Designing an antibody Fv against a methyltransferase-type DNA binding domain

An arginine on a loop between helices is the landmark of this site, and the starting antibody surrounds it with heavy-chain residues. The target is a methylated-DNA-[protein]-cysteine S-methyltransferase DNA binding domain-containing protein from Gammaproteobacteria. All structures and outcomes here are computed predictions, with no experiment to confirm them.

Target: MTDRTVFYQTLAGIPQGYYTSYGRLADLCGVHVRQVQAWLRTLPRDTELPWFRIINSQRKITEHPGAPRQYQRLAEEGLIPDDRGRFPLDRYWPTSAPAGQNIKETQVRS

Starting Fv: VH: QVQLKQSGPGLVQPGGSLSITCTVSGFSLTSYDVHWVRQSPGKGLEWLGVITDLGSTSYNTPFTSRLSINKDNSKSQVFFKMNSLQSNDTAIYYCARDNGVIYYNIDYWGQGTLVTVSA VL: DIQMTQSPVILSVSPGERVSFSCRASQSIDDVLHWYQQRTNGSPRLLIKYASILESGIPSRFSGSGSGTDFTLSINSVESEDIADYYCQQNYGTKATFGAGTKLELK

Backbone model:
Amino acid sequence: MTDRTVFYQTLAGIPQGYYTSYGRLADLCGVHVRQVQAWLRTLPRDTELPWFRIINSQRKITEHPGAPRQYQRLAEEGLIPDDRGRFPLDRYWPTSAPAGQNIKETQVRS
Amino acid sequence: QVQLKQSGPGLVQPGGSLSITCTVSGFSLTSYDVHWVRQSPGKGLEWLGVITDLGSTSYNTPFTSRLSINKDNSKSQVFFKMNSLQSNDTAIYYCARDNGVIYYNIDYWGQGTLVTVSA
Amino acid sequence: DIQMTQSPVILSVSPGERVSFSCRASQSIDDVLHWYQQRTNGSPRLLIKYASILESGIPSRFSGSGSGTDFTLSINSVESEDIADYYCQQNYGTKATFGAGTKLELK
């Protein structure tokens, strides 16, 4: 049985000012992407978990009823999509490079 | 304790207007969305629209020309207004809270307001 | 719009029997399907969220299953307090839609 606790811990570990994809979150949790999608959608409105930091592999917000709220929450962290709706590649977590490369720091405070 | 309390029943003449006030307690209108749903013997449960925590609205297509949903966050009140009522608009009207972050998840409902459009 | 079809219209059973309610969506809605109970003169009451998650305070004799287009609500041993209408609702789209309901009655 897949442990939902690993999902909560991994989701909570996404740093402010960063985002990841459903697929990468699924890989980190060791589950299928459909399981991650199911767990995300069942979160309650008062969750402290950063559900809004998860977008699709094209670096866009998937259309759903909560999308306006997701855009707002990401914008409050300095994450603004371009005119095609794509979020900055240098904020895609986890970064593939060690600290000190041309990739931004893994934590940003706004 | 989450509660949604609706203003009392109405009798409306054909062509008239309906106004219902939904007063909420136990949660903030700045954090939750509120939906409106009606129920009639002929059509069952029918979603009418939503006002979001951000104040934006979305209405079911048949109602877009005659439905208006507004709110006053400081008074914890949501206002439902529908114009041009006809006999087939006779129904129980509900306000209800949405607890979902991604998809709608209506969890608490008001007691309902019976609205009769005179025949 | 996403159409929700419930069957049967009426279920008549004896106390203690197992019953199942069917709900079918006109297109895939993943698991974004909720079940509501409505007793006579009452407001709808959320029973099951996201097809299979029991709402807090709902008796464990209620369960839900399904994904995609076909969904089932079950009561494993019907009690007299379960006499009600049962509705499914999808929220996958931007417009919520409800099924027409199934009436549960005791013989």
């Amino acid at each position: 049985m897949t442990d939902r606790t690993v999902f909560y811990q991994t989701l909570a570990g996404i740093p402010q000012g960063y985002y990841t994809s459903y697929g990468r979150l699924a890989d980190l949790c060791g589950v299928h992407v459909r399981q991650v999608q199911a767990w995300l959608r069942t979160l309650p409105r008062d969750t402290e978990l950063p559900w809004f930091r998860i977008i699709n592999s094209q670096r866009k917000i998937t259309e759903h009823p909560g999308a306006p709220r997701q855009y707002q929450r990401l914008a409050e962290e300095g994450l603004i999509p371009d005119d095609r709706g794509r979020f900055p590649l240098d904020r895609y977590w986890p970064t593939s490079a060690p600290a000190g490369q041309n990739i931004k720091e893994t934590q940003v405070r706004s | 304790q989450v509660q949604l309390k609706q203003s009392g029943p109405g009798l409306v003449q054909p062509g008239g207007s309906l106004s219902i006030t939904c007063t909420v307690s136990g949660f903030s209108l700045t954090s939750y969305d509120v939906h409106w749903v009606r129920q009639s013997p002929g059509k069952g449960l029918e979603w009418l629209g939503v006002i979001t925590d951000l104040g934006s609205t979305s209405y079911n297509t048949p109602f877009t020309s005659r439905l208006s949903i507004n709110k006053d966050n400081s008074k914890s009140q949501v206002f439902f207004k529908m114009n041009s009522l006809q006999s087939n608009d006779t129904a129980i009207y509900y306000c209800a809270r949405d607890n979902g972050v991604i998809y709608y998840n209506i969890d608490y409902w008001g007691q309902g307001t019976l609205v009769t459009v005179s025949a | 719009d996403i159409q929700m079809t419930q069957s049967p219209v009426i279920l008549s059973v004896s106390p203690g029997e197992r019953v199942s309610f069917s709900c079918r969506a006109s297109q895939s809605i993943d698991d974004v399907l909720h079940w509501y109970q409505q007793r006579t003169n009452g407001s709808p009451r959320l029973l099951i969220k996201y097809a299979s998650i029991l709402e807090s305070g709902i008796p464990s004799r209620f369960s839900g299953s399904g994904s995609g287009t076909d969904f089932t609500l079950s009561i494993n041993s019907v009690e007299s307090e379960d006499i009600a209408d049962y509705y499914c609702q999808q929220n996958y789209g931007t417009k919520a839609t409800f099924g027409a309901g199934t009436k549960l009655e005791l013989k």

HC and LC mark the binder's heavy and light chains, each numbered sequentially rather than by an antibody scheme. The landmark is target R45, which initially forms salt bridges with HC D33, D53 and D98. HC CDR-H3 runs past target L40, W51 and H64 to G66, while the LC faces target R41 and T42. Each step is compared with the parent, meaning the best design so far.

Step 1. The sequence containing HC D33A + HC N99T is predicted to bind more loosely. HC D33 pairs with target R45 and R69, whereas alanine has no charge and keeps no steady contact. HC N99 rests against target P44 and shares a backbone hydrogen bond with R45, which threonine only grazes. HC I102 also leaves target L40. A weaker hold on the arginines is the likely cost, though either replacement could be responsible. The starting design remains the parent.

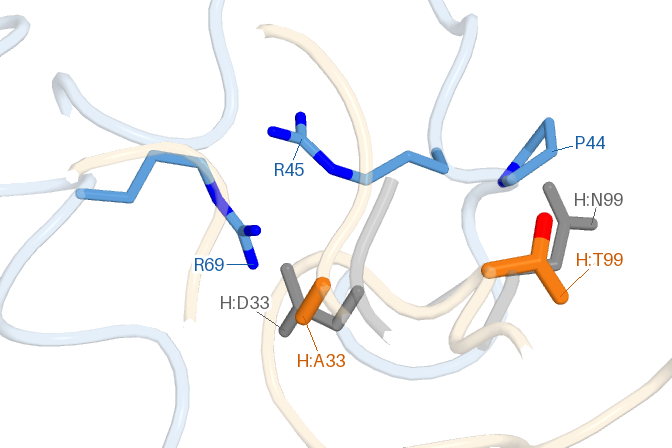
HC D33A + HC N99T near target P44, R45 and R69, with old side chains in gray, new ones in orange and target residues in blue. In every panel, a dashed line is a polar contact in that particular model; only those that persist from model to model count as bonds in the text.

Step 2. For the mutant HC Y104F + LC N91G, predicted binding is enhanced. HC F104 lies against target P65 as the tyrosine does, so the hydroxyl appears dispensable. LC 91 only brushes P65 before and after, and HC D98 loses its salt bridge to target R45. The contacts don't explain the gain, although removing polar groups beside a proline might help. Both replacements go into the parent.

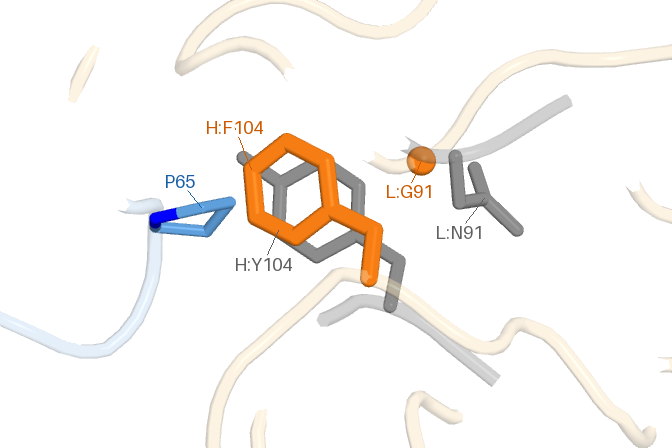
HC Y104F + LC N91G, shown with target P65.

Step 3. LC G91T gets a predicted call of worse. Threonine, like glycine, hardly reaches target P65. Elsewhere, HC S31 and D98 regain polar contacts with target R45 and HC N99 returns to P44, but HC I102 loses L40. Perhaps a side chain at LC 91 nudges the neighbouring CDR-H3 into a poorer fit. The glycine stays.

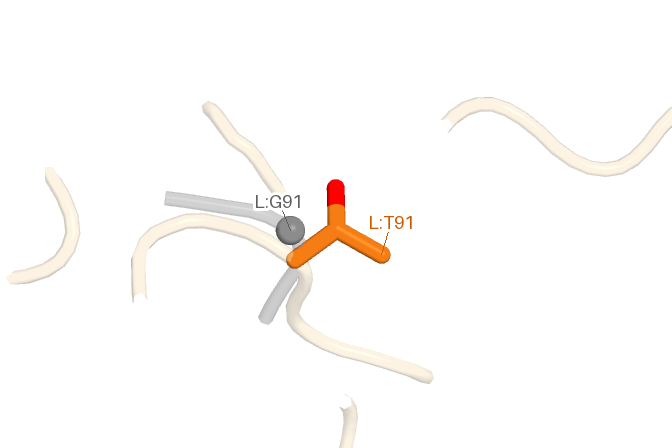
LC G91T, with no target residue close enough to be drawn.

Step 4. With HC I102M + LC Y50F introduced, predicted affinity rises. Methionine keeps the isoleucine's contacts with target L40, W51 and H64, along with the main-chain hydrogen bonds to H64 and G66. LC F50 still covers target R41 and T42 but gives up the tyrosine's hydrogen bond to the R41 backbone, while LC D30 gains a salt bridge to R41. Flexible methionine may fit its hydrophobic pocket better, but the credit can't be divided. Both replacements are carried forward.

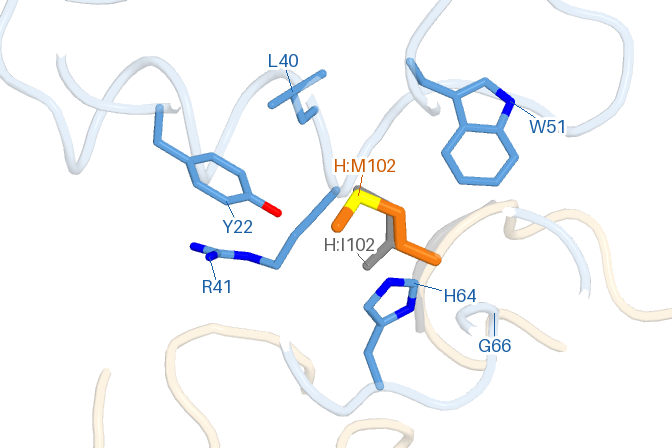
HC I102M among target Y22, L40, R41, W51, H64 and G66.

Step 5. If we introduce HC Y32L + LC I53F, we see much looser predicted binding. Leucine still leans on target R45, though without a flat ring to lay against the arginine. LC I53 sits against target T42, which the bulkier phenylalanine scarcely meets. A new backbone hydrogen bond from HC D98 to target R45 and a contact between LC T94 and target E63 don't compensate. Poorer shape matching at either position is plausible, and the parent stands.

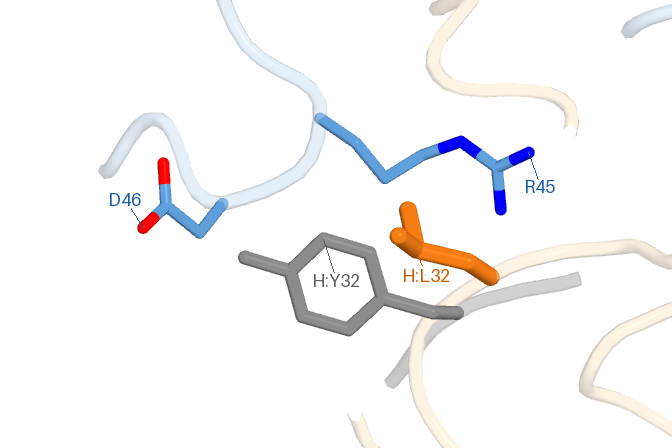
HC Y32L beside target R45 and D46.

Step 6. In the HC D33S + LC G91A variant, binding is expected to decrease relative to the parent. Serine makes only glancing contact with target R45, and the aspartate's salt bridges to R45 and R69 disappear. LC A91 remains marginal to target P65, and LC D30 loses its pairing with R41. As in step 1, this suggests that HC 33 needs its charge, although neither step changes it alone. Neither replacement is kept.

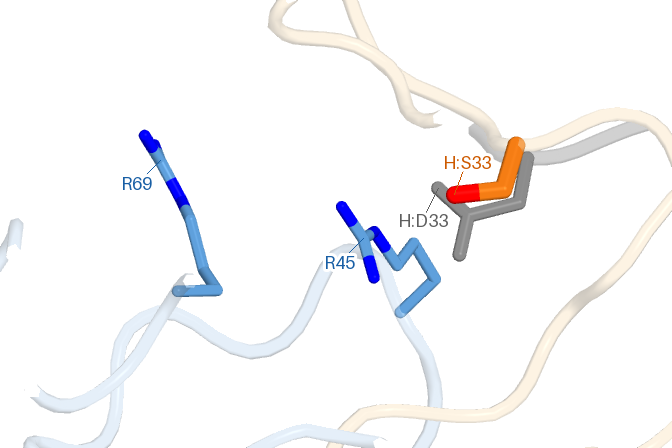
HC D33S facing target R45 and R69.

Step 7. The sequence containing LC F50S + LC G91A is predicted to bind far more loosely. The LC F50 ring covers target R41 and T42, and serine is too short to do more than skim them. LC V32 now meets R41, while LC A91 has no lasting target contact. With step 4, this suggests that the ring at LC 50 matters more than a hydroxyl, though the alanine may share the blame. The parent is unchanged.

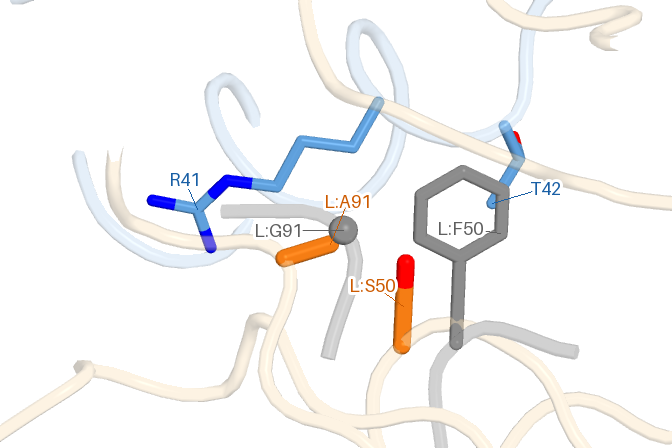
LC F50S + LC G91A, shown with target R41 and T42.

Step 8. For the mutant LC V32W, predicted binding is sharply diminished. Valine hardly touches target R41, whereas tryptophan presses against it, and HC D98 gains a backbone hydrogen bond to target R45. However, LC I53 comes off target T42. An indole can pair well with arginine, but here its bulk probably displaces the surrounding LC surface. The valine stays.

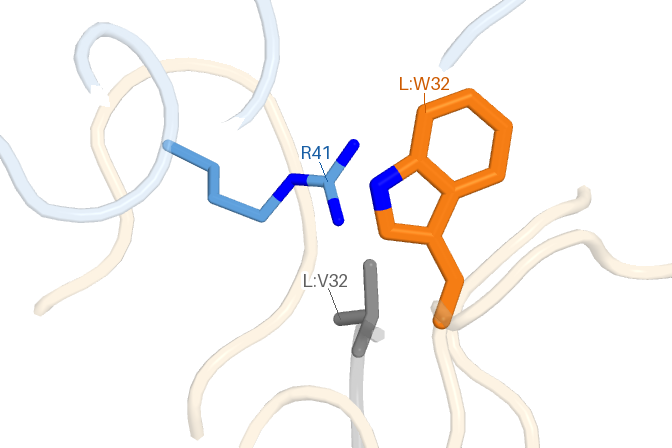
LC V32W next to target R41.

Step 9. HC M102G gets a predicted call of far worse. Methionine nestles among target L40, W51 and H64, with its backbone bonded to H64 and G66. With glycine, the complex can't be modelled reliably, so there are no new contacts to read. Emptying the pocket and loosening the loop would both be expected to hurt, which points to this side chain as an anchor. It is retained.

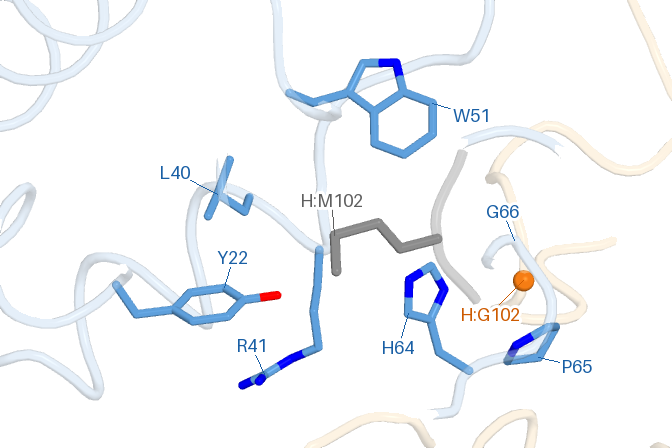
HC M102G overlaid on the parent's pose, with target Y22, L40, R41, W51, H64, P65 and G66.

Step 10. With HC V101I + HC Y103K introduced, predicted affinity falls. Isoleucine adds target L43 and P44 to the valine's contacts with R45 and W51, but the backbone hydrogen bond to R69 goes. Lysine keeps only target R41, a like charge, and abandons the tyrosine's contacts with H64 and P65. HC M102 loses its main-chain bonds to target H64 and G66, and HC L54 shifts from target Q72 to P68 and R69. CDR-H3 seems less well seated, through either replacement or both, and the parent stands.

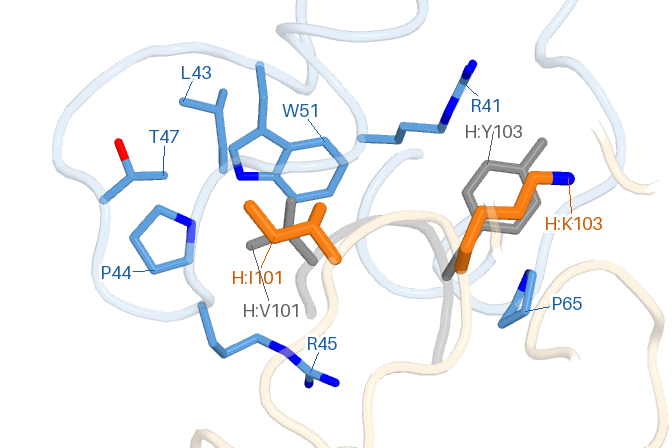
HC V101I + HC Y103K among target R41, L43, P44, R45, T47, W51 and P65.

Step 11. If we introduce HC V101E + LC D31L, the model gives much looser binding. In the parent, HC V101 tucks against target R45 and W51, and LC D31 forms a salt bridge with R41. The variant has no trustworthy placement on the target. I suspect a cost both from putting charge in a largely nonpolar spot and from removing a partner of R41. Both replacements are dropped.

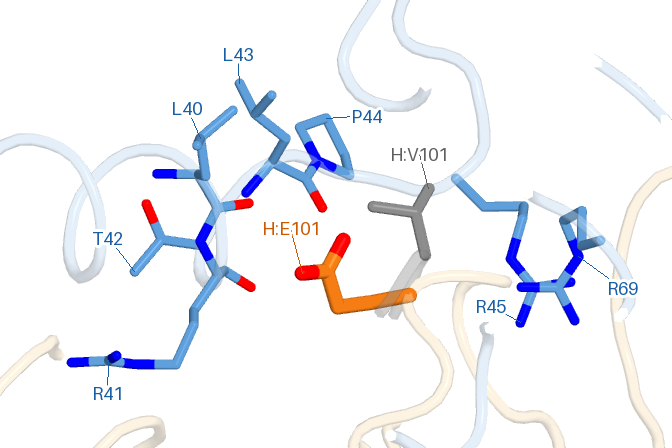
HC V101E overlaid on the parent's pose, with target L40, R41, T42, L43, P44, R45 and R69.

Step 12. In the HC Y103L + HC F104L variant, binding is expected to drop steeply relative to the parent. HC L103 keeps target R41 and P65 but no longer reaches H64, and HC L104 loses the phenylalanine's contact with P65. Hydrophobicity alone seems insufficient, probably because broad aromatic faces suit proline and histidine better than leucine does. The parent keeps both rings.

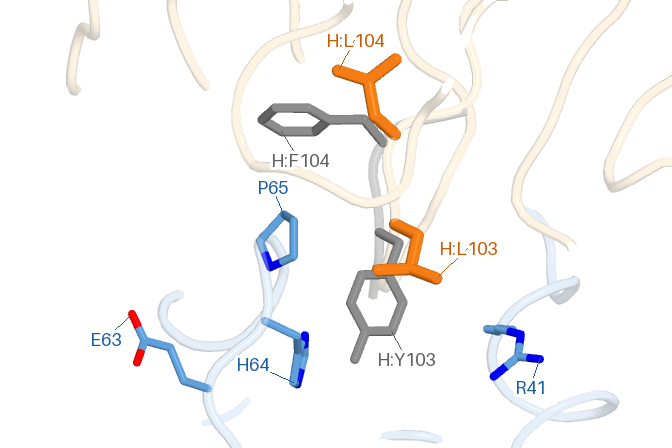
HC Y103L + HC F104L near target R41, E63, H64 and P65.

Step 13. The sequence containing HC M102F + LC G91L is predicted to bind far more loosely. Phenylalanine reproduces the methionine's contacts with target L40, W51 and H64 and its main-chain bonds to H64 and G66. LC L91, like glycine, just brushes target P65. The contacts don't account for the drop. A rigid ring may strain the pocket, or leucine may crowd CDR-H3, consistent with step 3. Neither replacement is kept.

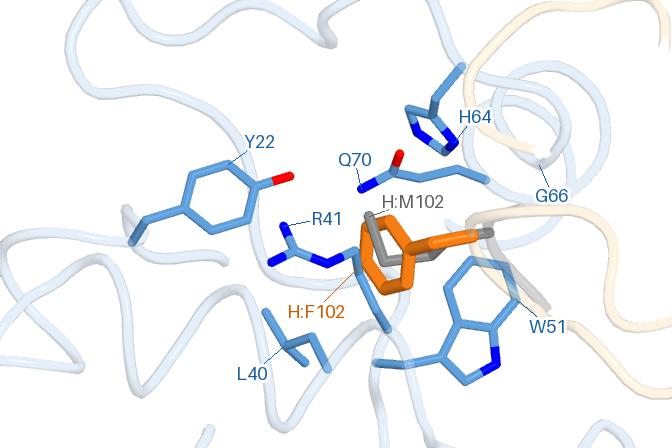
HC M102F among target Y22, L40, R41, W51, H64, G66 and Q70.

Step 14. For the mutant HC D98F, predicted binding is enhanced. The parent's aspartate only grazes target R45, and phenylalanine has no steady target contact. HC F104 gains contact with target G66, while HC L54 leaves Q72 and HC N99 and G100 lose backbone hydrogen bonds to R45. These contacts don't readily explain the gain, so the effect may be indirect, with the ring supporting CDR-H3 in place of an underused charge. HC F98 joins the parent.

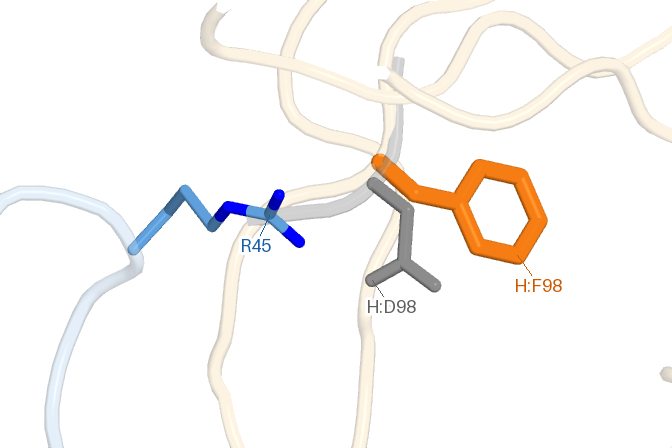
HC D98F, shown with target R45.

Step 15. HC G100S gets a predicted call of far worse. Glycine passes lightly over target L43, P44 and R45. Serine makes a hydrogen bond to the target R41 backbone, HC Y32 gains a hydrogen bond and contact with target D46, and LC D31 settles against R41. Meanwhile HC V101 loses target L43, HC F104 loses G66 and LC I53 loses T42. Even a small side chain seems to shift the fit here, so the glycine stays.

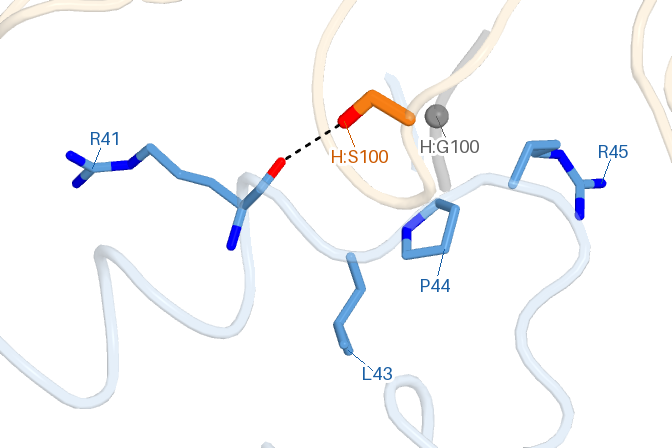
HC G100S beside target R41, L43, P44 and R45.

Step 16. With HC G100E + LC G93F introduced, predicted affinity falls steeply. Glutamate lies against target T42 and finds no salt bridge despite the nearby arginines. LC F93, like the glycine, hardly reaches target P65. HC L54 regains target Q72, HC N99 now bonds to the R45 backbone through its own main chain, and LC I53 again loses T42. The likely reading matches step 15, that HC 100 has no room for a side chain, though LC F93 may contribute. Both replacements are dropped.

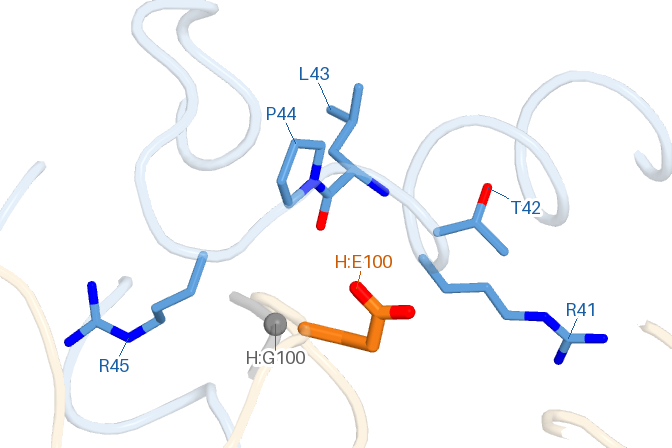
HC G100E near target R41, T42, L43, P44 and R45.

The best design overall comes from step 14 and carries HC D98F + HC I102M + HC Y104F + LC Y50F + LC N91G. It is predicted to bind far better than the start, with a confidently modelled interface.

Final Fv: VH: QVQLKQSGPGLVQPGGSLSITCTVSGFSLTSYDVHWVRQSPGKGLEWLGVITDLGSTSYNTPFTSRLSINKDNSKSQVFFKMNSLQSNDTAIYYCARFNGVMYFNIDYWGQGTLVTVSA VL: DIQMTQSPVILSVSPGERVSFSCRASQSIDDVLHWYQQRTNGSPRLLIKFASILESGIPSRFSGSGSGTDFTLSINSVESEDIADYYCQQGYGTKATFGAGTKLELK

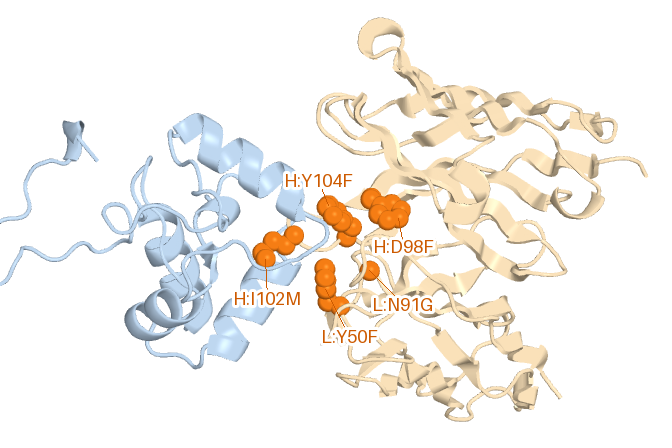
The whole final complex, with the target in pale blue, the binder in pale orange and side chains that differ from the start as orange spheres.

For this target, the predictions favor acidic partners for the arginines around a well-fitted hydrophobic CDR-H3. HC D33 and D53 pair with target R45, D53 also with R69, and LC D30 and D31 with R41, although HC D53 and LC D30 are never varied. HC 102 needs a side chain in the pocket of target L40, W51 and H64, with methionine in the best design, and HC 101 suits a compact nonpolar residue such as valine. Aromatic rings are favored at HC 103 and 104 over target P65, at LC 50 over R41 and T42, and possibly at HC 32 against R45, though this evidence comes from paired replacements. HC 98 does better with phenylalanine than aspartate, apparently indirectly.

The predictions argue against side chains at HC 100 and LC 91, tryptophan at LC 32, emptying the HC 102 pocket, and probably against removing the acids at HC 33 and LC 31. They favor preserving the existing fit, including LC I53 against target T42, over adding a contact that disturbs its neighbours.